An antibody Fv against an HTH cro/C1-type domain-containing protein

We begin with an antibody Fv whose VH and VL loops sit across helices and loops of the target, an HTH cro/C1-type domain-containing protein. The structures here are models, and each effect on binding comes from a computed interface score rather than an experiment.

Starting design: VH: QVQLVQSGAEVKKPGSSVKVSCKASGGSLSNYVISWVRQAPGQGLEYLGYIVPNFDLDNYNEKFKGRVTITADKSTSTAYMELSSLRSEDTAVYYCARTDVTSKSGSYNMDVWGQGTMVTVSS VL: DVVMTQSPLSLPVTLGQPASISCRSSQSLLNLNRVNKLNWFQQRPGQSPRRLIYKASNRSSGVPDRFSGSGSGTDFTLKISRVEAEDVGVYYCMQSFQNPYTFGQGTKLEIK

Target: MTDLGLYLAKKSINKAEVSRRTGISKSRLSQLSGNDTTKLRADELYLIALAIDANPCELLREICKDLKLLRV

Structure prediction before any mutation:
């Protein structure tokens, strides 16, 4: 399960409503939530954040919280 | 302390269906992912799928997608797994397991398991 | 599907000696955040599985520190520094990187 999937699991907003408001299919939302191989696009991130009444920047920070630059 | 309490053992005929329940005792399904895993006698673990009750999200192992249905009832804090068109090879112990998505671990980790439900398919 | 391969499948160990279990995946389990989506479970005889390790190396609450997980990408190891009688059972690795989530075949740990 992806970090996006875990984040969405905390929200009281169902997949059908997010799908309707964003134009992202229910199947695509399931793939984005469950599969790390399914790449999240920047526009999808933005639209999902708006559909759940979240700040897109805060959603990005939350799903990328463990990401660090390589040390050289 | 949360416990997952599953329904009792069942004996089924081939071609029938079984519905196994998983009740969260001492908690609710809010903020859980409920996963289903089975184990045939003397065999390993096999993933069936999960449901995210808050988001109304399910995800199935494609091997079972035509036969397995996973649902949840938040009002009773109970998740369900229904397997249809039963075959003798579906004889197994069926487990539910939870992931608490508010946990600091921040991962899908199945940290609490039910006691298991033996389903026997025989003619 | 991501194939998870455990080695050995049977592991007889003398009490107090170390044990090591290998788990190999058919593809990398390292996500974009450099997190390994790999878990370890223990199933004692007649019991439900118990989570030991998550994110490849993090011990679950209540798991003794003689258990440690390591590895990244495709190769993972569970180590028990000193095997105790209560450690008898079957150990499974599981990936949560890509659906369907899959388990290794299991490694049966026995006392010699």
């Amino acid at each position: 399960m992806t970090d996006l999937g875990l984040y969405l699991a905390k929200k009281s907003i169902n997949k059908a409503e997010v799908s309707r408001r964003t134009g992202i299919s229910k199947s695509r939302l399931s793939q984005l939530s469950g599969n790390d191989t399914t790449k999240l696009r920047a526009d999808e991130l933005y639209l999902i954040a708006l559909a759940i009444d979240a700040n897109p920047c805060e959603l990005l920070r939350e799903i990328c919280k463990d990401l660090k630059l390589l040390r050289v | 302390q949360v416990q997952l309490v599953q329904s009792g053992a069942e004996v089924k005929k081939p071609g029938s269906s079984v519905k196994v329940s998983c009740k969260a005792s001492g908690g609710s399904l809010s903020n859980y992912v409920i996963s289903w895993v089975r184990q045939a006698p003397g065999q390993g673990l096999e993933y069936l799928g999960y449901i995210v009750p808050n988001f109304d999200l399910d995800n199935y192992n494609e091997k079972f997608k035509g036969r397995v249905t996973i649902t949840a009832d938040k009002s009773t804090s109970t998740a369900y797994m229904e397997l249809s068109s039963l075959r003798s090879e579906d004889t197994a112990v069926y487990y539910c397991a939870r992931t608490d998505v508010t946990s600091k671990s921040g991962s899908y980790n199945m940290d609490v398991w039910g006691q298991g439900t033996m389903v026997t398919v025989s003619s | 599907d991501v194939v998870m391969t455990q080695s050995p499948l049977s592991l007889p160990v003398t009490l107090g000696q170390p044990a090591s279990i290998s788990c190999r995946s058919s593809q990398s389990l390292l996500n974009l955040n450099r997190v390994n989506k790999l878990n370890w479970f223990q199933q004692r005889p007649g019991q439900s599985p118990r989570r030991l390790i998550y994110k490849a190396s993090n011990r679950s609450s209540g798991v003794p520190d003689r258990f440690s997980g390591s590895g990244s990408g495709t190769d993972f190891t569970l180590k028990i520094s000193r095997v105790e009688a209560e450690d008898v059972g079957v150990y499974y690795c599981m990936q949560s990187f890509q659906n369907p989530y899959t388990f290794g075949q299991g490694t049966k740990l026995e006392i010699k």

Numbering is sequential along each chain, and binder residues are marked VH or VL. Target Met1 lies against VH Val33, Tyr50 and Tyr108, with its backbone hydrogen-bonded to VL Lys37, Ser96 and Tyr101. Target Asp36 meets VL Asn31, Lys37 and Phe97. VH Phe55 rests on target Leu8, Asn14, Lys15 and Val18, while VH Val101 covers target Leu6, Ala9 and Lys10. Each mutant is made from, and compared with, the working design, meaning the best so far.

Problem. What does VL Leu32Ser/Asn99Thr do to the starting design?

Solution. It is predicted to be helpful and becomes the working design. VL Thr99 keeps the backbone hydrogen bond to target Asn35, adds a side-chain bond to it, and nestles against target Gly34. VL position 32 only grazes the target before and after. Threonine's hydroxyl and methyl offer a plausible explanation, although the mutations are not tested apart.

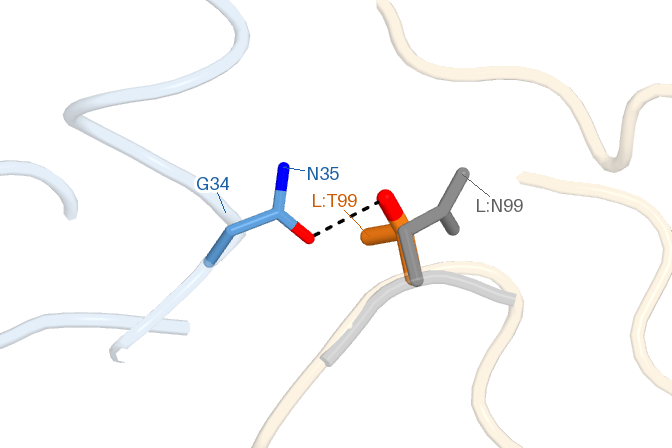
VL Asn99Thr beside target Gly34 and Asn35, with the old side chain gray, the new one orange and target residues blue. The close-ups each come from a single predicted structure, whose polar contacts are dashed; a bond that most other predictions lack is treated as absent in the text.

Problem. How does VH Phe55Arg/Tyr108Val fare?

Solution. This mutant is inferior by the score. VH Arg55 bonds to the backbone of target Ala9, Lys10 and Lys11, but gives up the phenylalanine's backbone bond to target Lys15 and much of its packing. VH Val108 still touches target Met1. The new polar contacts may be a poor exchange for aromatic surface.

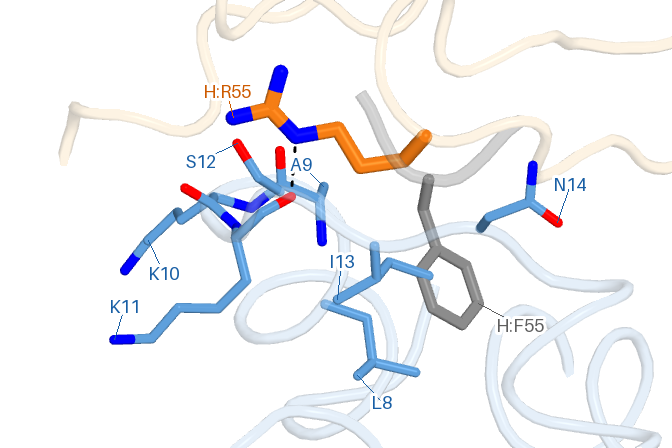
VH Phe55Arg with the target stretch from Leu8 to Asn14.

Problem. What follows from VL Phe97Leu/Thr99Ala?

Solution. The pair is predicted to be harmful. VL Leu97 meets target Asp36 and Thr37 as phenylalanine does. VL Ala99, small and without a hydroxyl, loses the side-chain bond to target Asn35 and the contact with target Gly34. That loss may explain the decline, though leucine could share the cost.

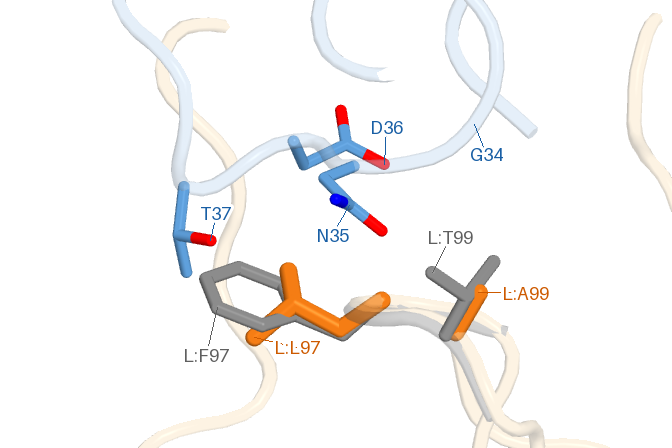
VL Phe97Leu/Thr99Ala with target Gly34 through Thr37.

Problem. Suppose we make VH Phe55Tyr/Asp56Asn. What happens?

Solution. The mutant is superior by the score, and both mutations are carried forward. VH Tyr55 retains the backbone bond to target Lys15 and lies against target Leu8, Asn14 and Lys15, but no longer Ile13 or Val18. VH position 56 stays at the margin. With nothing gained, the contacts do not explain the improvement.

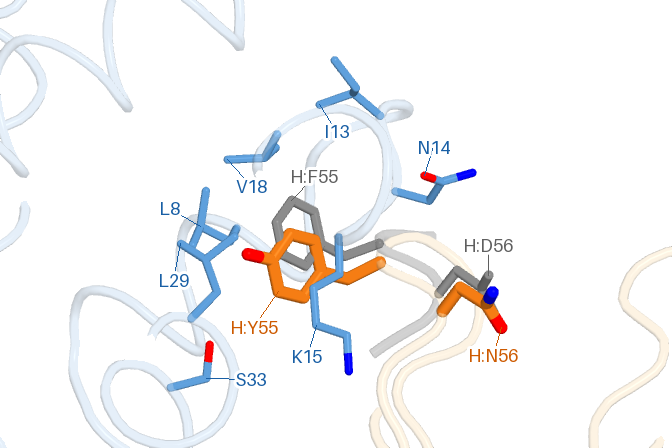
VH Phe55Tyr/Asp56Asn near target Leu8, Ile13, Asn14, Lys15 and Val18.

Problem. What would you expect of VH Val101Pro/Thr102Tyr?

Solution. It is predicted to be neutral, so the working design stands. VH Pro101 keeps contact with target Leu6 and Lys10 but leaves Ala9, and VH Tyr102 leans on target Lys10 as threonine does. Some contacts with target Met1 also disappear, without an evident net cost.

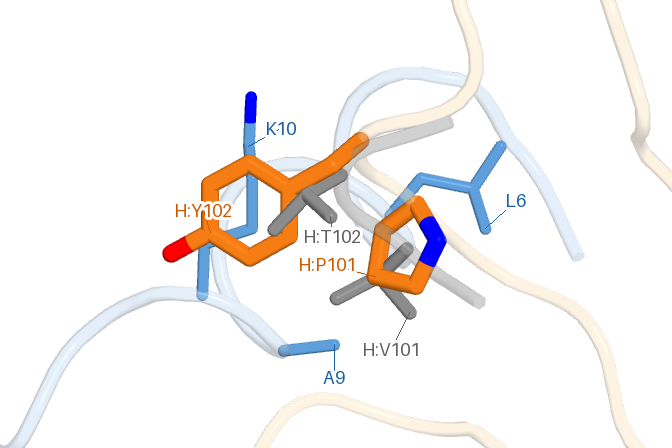
VH Val101Pro/Thr102Tyr with target Leu6, Ala9 and Lys10.

Problem. How does the interface take VH Val101Asp/VL Phe97Ser?

Solution. The pair is predicted to be strongly deleterious. VH Asp101 loses valine's hold on target Leu6, Ala9 and Lys10. VL Ser97 adds a hydrogen bond to target Asp36, but the ring's packing goes, as does the bond from VL Asn31 to that aspartate. Small polar groups probably cannot replace the nonpolar surface removed.

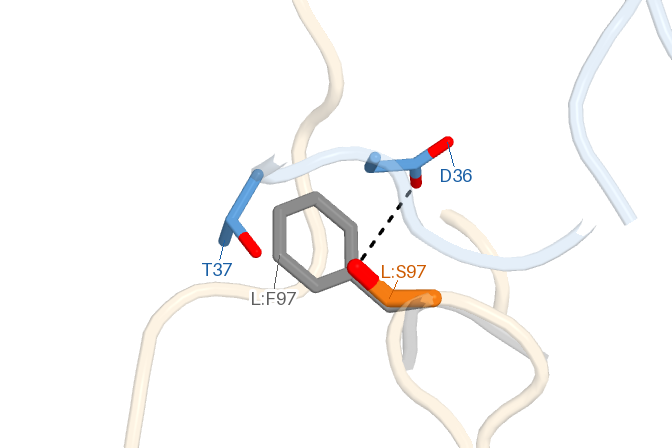
VL Phe97Ser beside target Asp36 and Thr37.

Problem. What is the effect of VH Tyr50Ile/Tyr108Trp?

Solution. By the score, the mutant is inferior. Both new side chains still touch target Met1, but its backbone bond with VL Ser96 is lost. Shrinking one wall of the methionine's pocket while enlarging another may seat it less well.

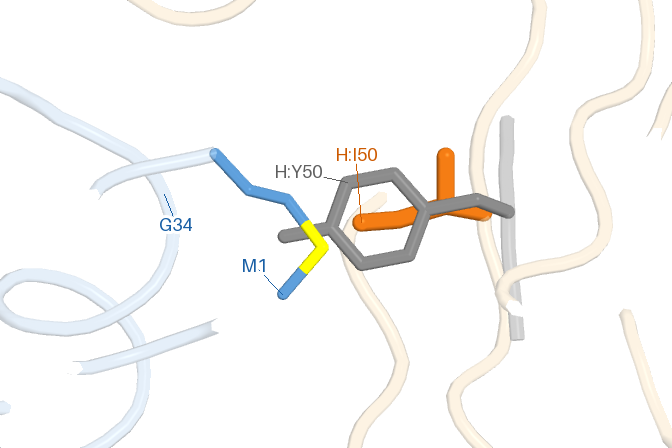
VH Tyr50Ile with target Met1 and Gly34.

Problem. Where does VH Ser30Ala/VL Phe97Tyr leave us?

Solution. It is predicted to be harmless, but brings no gain and is not kept. VH position 30 has no lasting target contact either way. VL Tyr97 preserves the backbone bond to target Asp36 and the packing against Asp36 and Thr37, suggesting room for a hydroxyl on the ring.

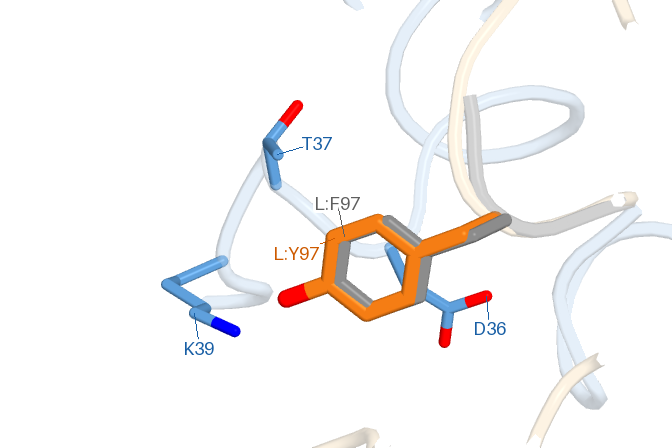
VL Phe97Tyr near target Asp36, Thr37 and Lys39.

Problem. What about VH Ser107Phe/VL Asn31Met?

Solution. This mutant is predicted to be very harmful. The complex cannot be modelled reliably, so its contacts are unknown. In the working design, VH Ser107 only brushes target Leu6, and VL Asn31 hydrogen-bonds to target Asp36. Methionine cannot supply that bond, and phenylalanine might crowd its loop; either could contribute.

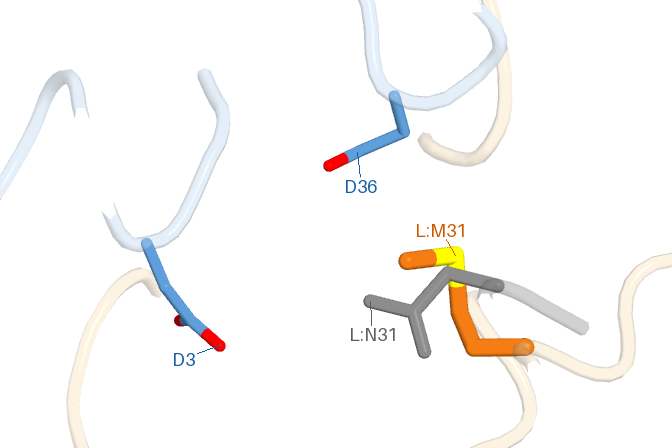
VL Asn31Met with target Asp3 and Asp36.

Problem. How does VH Val101Ile/VL Phe97His compare?

Solution. It is far inferior by the score. VH Ile101 keeps valine's partners. VL His97 gains a hydrogen bond to target Asp36 but leaves target Thr37. Nearby, VL Asn31 loses its bond to target Asp36, VL Ser96 its bond to target Met1, and VL Thr99 its contact with target Gly34. This disturbance seems to outweigh new contacts with target Ala9.

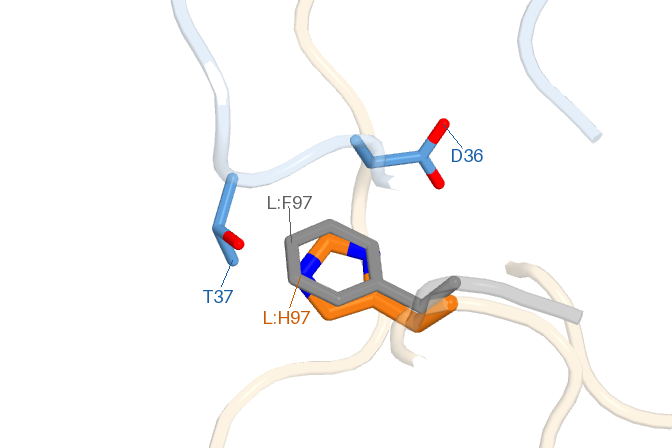
VL Phe97His beside target Asp36 and Thr37.

Problem. What comes of VH Thr102Ser/VL Phe97Ile?

Solution. The combination is predicted to be deleterious. VH Ser102, lacking threonine's methyl, lets go of target Lys10. VL Ile97 holds target Asp36 but no longer covers Thr37, which instead bonds to VL Gln98. Lost packing at either site could be responsible.

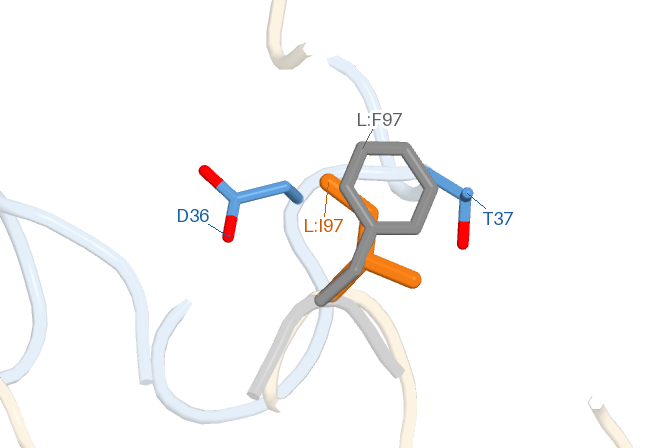
VL Phe97Ile with target Asp36 and Thr37.

Problem. What do you predict for VH Leu57Asp/Thr102Tyr?

Solution. It is predicted to be beneficial and becomes the working design. Where leucine simply touches target Ser30, VH Asp57 hydrogen-bonds to it and forms a salt bridge with target Lys15. VH Tyr102 lies along target Lys10 and now bonds to its backbone. A carboxylate plausibly suits a site offering an amine and a hydroxyl. The same tyrosine gives no net gain beside VH Pro101, but it lacks the backbone bond there, so both mutations may count here.

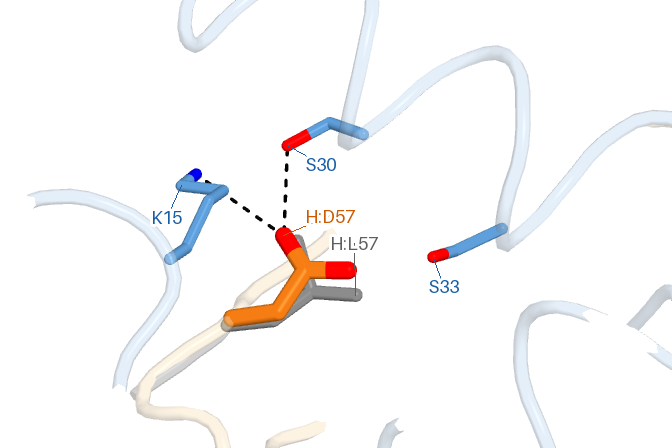
VH Leu57Asp with target Lys15, Ser30 and Ser33.

Problem. What does VL Arg34Trp/Ser96Val do?

Solution. The mutant is predicted to be neutral and is set aside. VL Trp34 only skims the target, giving up arginine's bond to the target Lys68 backbone and its contact with target Leu70. VL Val96 keeps the bond to target Met1, which runs between backbones and needs no serine hydroxyl.

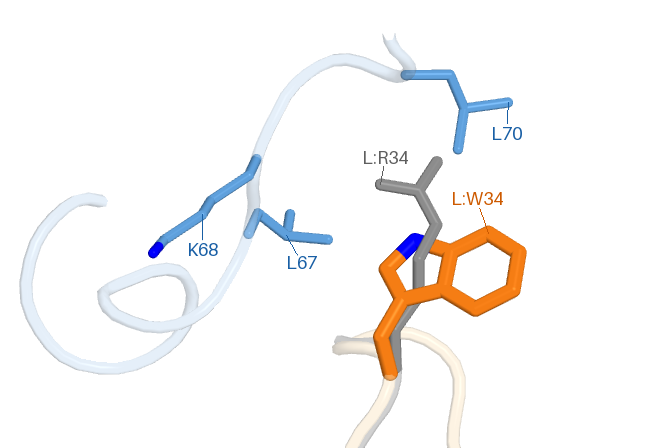
VL Arg34Trp near target Leu67, Lys68 and Leu70.

Problem. How does VH Tyr50Leu/VL Asn31Gln turn out?

Solution. Together they are predicted to be harmful. VH Leu50 still touches target Met1. VL Gln31 reaches target Asp36 without hydrogen-bonding to it, and VL Asn33 loses its bond to target Ile63. The longer amide may be misaligned, though losing the VH Tyr50 ring could also matter.

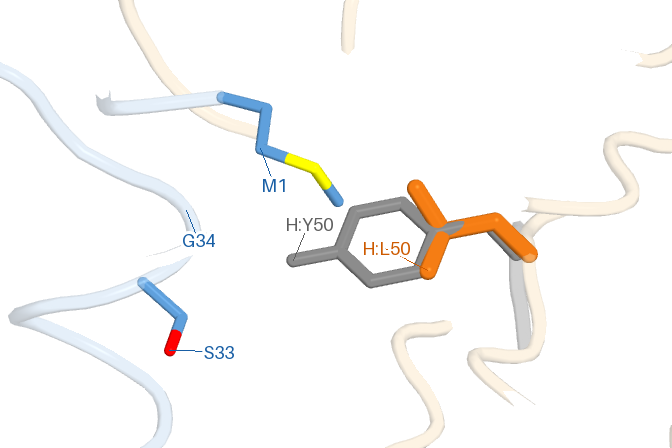
VH Tyr50Leu with target Met1, Ser33 and Gly34.

Problem. What should we expect from VH Asn56Asp/VL Phe97Ile?

Solution. The pair is predicted to be harmless, and the working design is unchanged. VH position 56 remains peripheral. VL Ile97 again leaves target Thr37 to VL Gln98. Its tolerance here hints that VH Thr102Ser is the costly part of the earlier pairing, although the backgrounds differ.

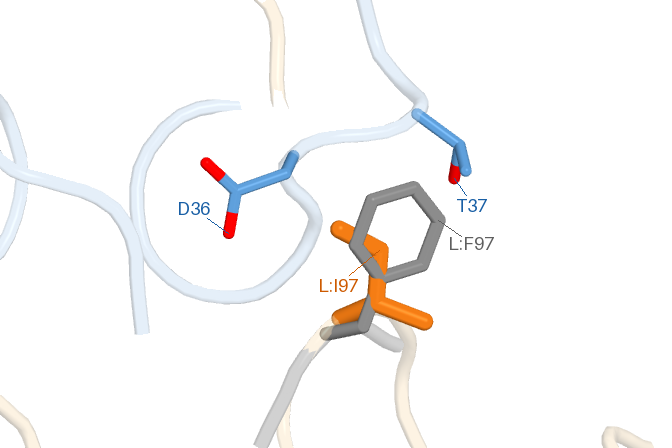
VL Phe97Ile beside target Asp36 and Thr37.

Problem. What happens with VH Asn56Tyr/VL Lys37Trp?

Solution. The result is inferior by the score. VH Tyr56 gains packing against target Asn14. VL Trp37 hydrogen-bonds to target Asp36, but lysine's salt bridge to that residue and its bond to the target Met1 backbone are gone. A neutral indole is probably a poor substitute for the positive charge.

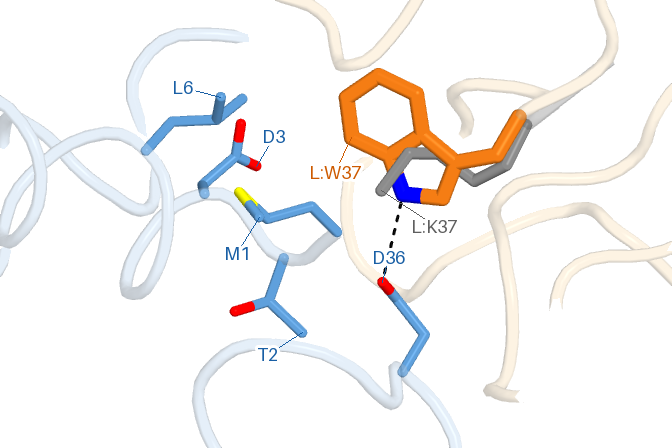
VL Lys37Trp with target Met1, Thr2, Asp3, Leu6 and Asp36.

Problem. How would you judge VH Val101Trp/Tyr102Gln?

Solution. It is predicted to be deleterious. VH Trp101 touches target Lys10 but loses Ala9, while VH Gln102 keeps neither the tyrosine's packing nor its bond to target Lys10. The loop appears to fit this helix end less closely.

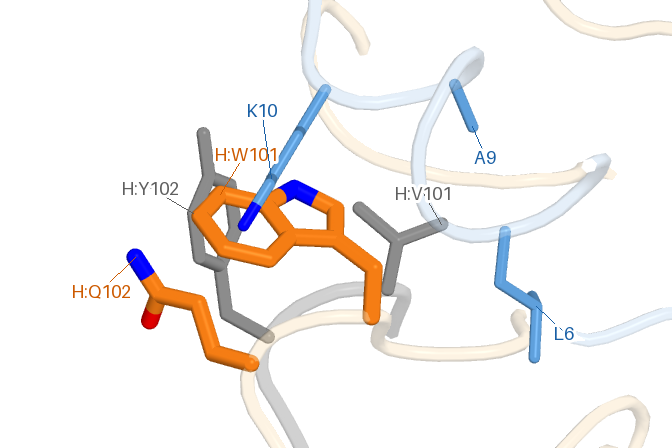
VH Val101Trp/Tyr102Gln with target Leu6, Ala9 and Lys10.

The best design overall carries VH Phe55Tyr/Asp56Asn/Leu57Asp/Thr102Tyr and VL Leu32Ser/Asn99Thr. It is far superior to the start by the score, and its interface is modelled with confidence.

Final design: VH: QVQLVQSGAEVKKPGSSVKVSCKASGGSLSNYVISWVRQAPGQGLEYLGYIVPNYNDDNYNEKFKGRVTITADKSTSTAYMELSSLRSEDTAVYYCARTDVYSKSGSYNMDVWGQGTMVTVSS VL: DVVMTQSPLSLPVTLGQPASISCRSSQSLLNSNRVNKLNWFQQRPGQSPRRLIYKASNRSSGVPDRFSGSGSGTDFTLKISRVEAEDVGVYYCMQSFQTPYTFGQGTKLEIK

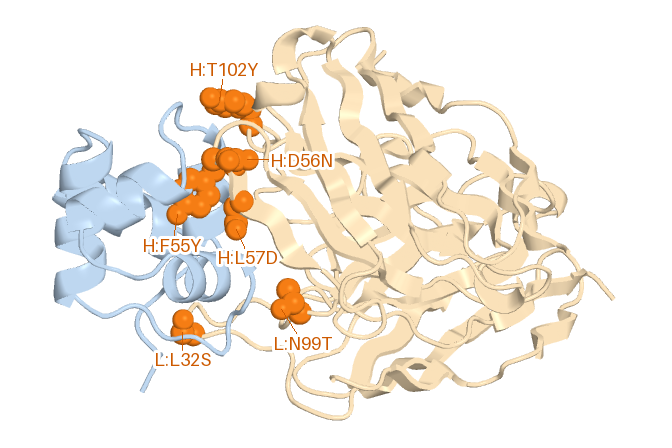
The final complex, with the target pale blue, the binder pale orange and side chains that differ from the start as orange spheres.

What, then, does this target want? Since the mutations come in pairs, preferences at single positions are inferences. The predictions favor keeping target Met1 enclosed by VH Tyr50 and Tyr108, and meeting target Asp36 with the short amide of VL Asn31 and the charge of VL Lys37. Beside them, they favor threonine at VL 99 for target Gly34 and Asn35, and phenylalanine or tyrosine at VL 97, where isoleucine is tolerated in one setting.

Around target Lys15, the predictions favor an aromatic ring at VH 55 and aspartate at VH 57. Against target Ala9 and Lys10, they favor a compact nonpolar residue at VH 101 followed by tyrosine. VH 30 and VL 34 and 96 appear more permissive. The changes to avoid, by these predictions, are arginine at VH 55, aspartate or tryptophan at VH 101, serine or histidine at VL 97, and any new hydrogen bond bought by disturbing the network around target Met1 and Asp36.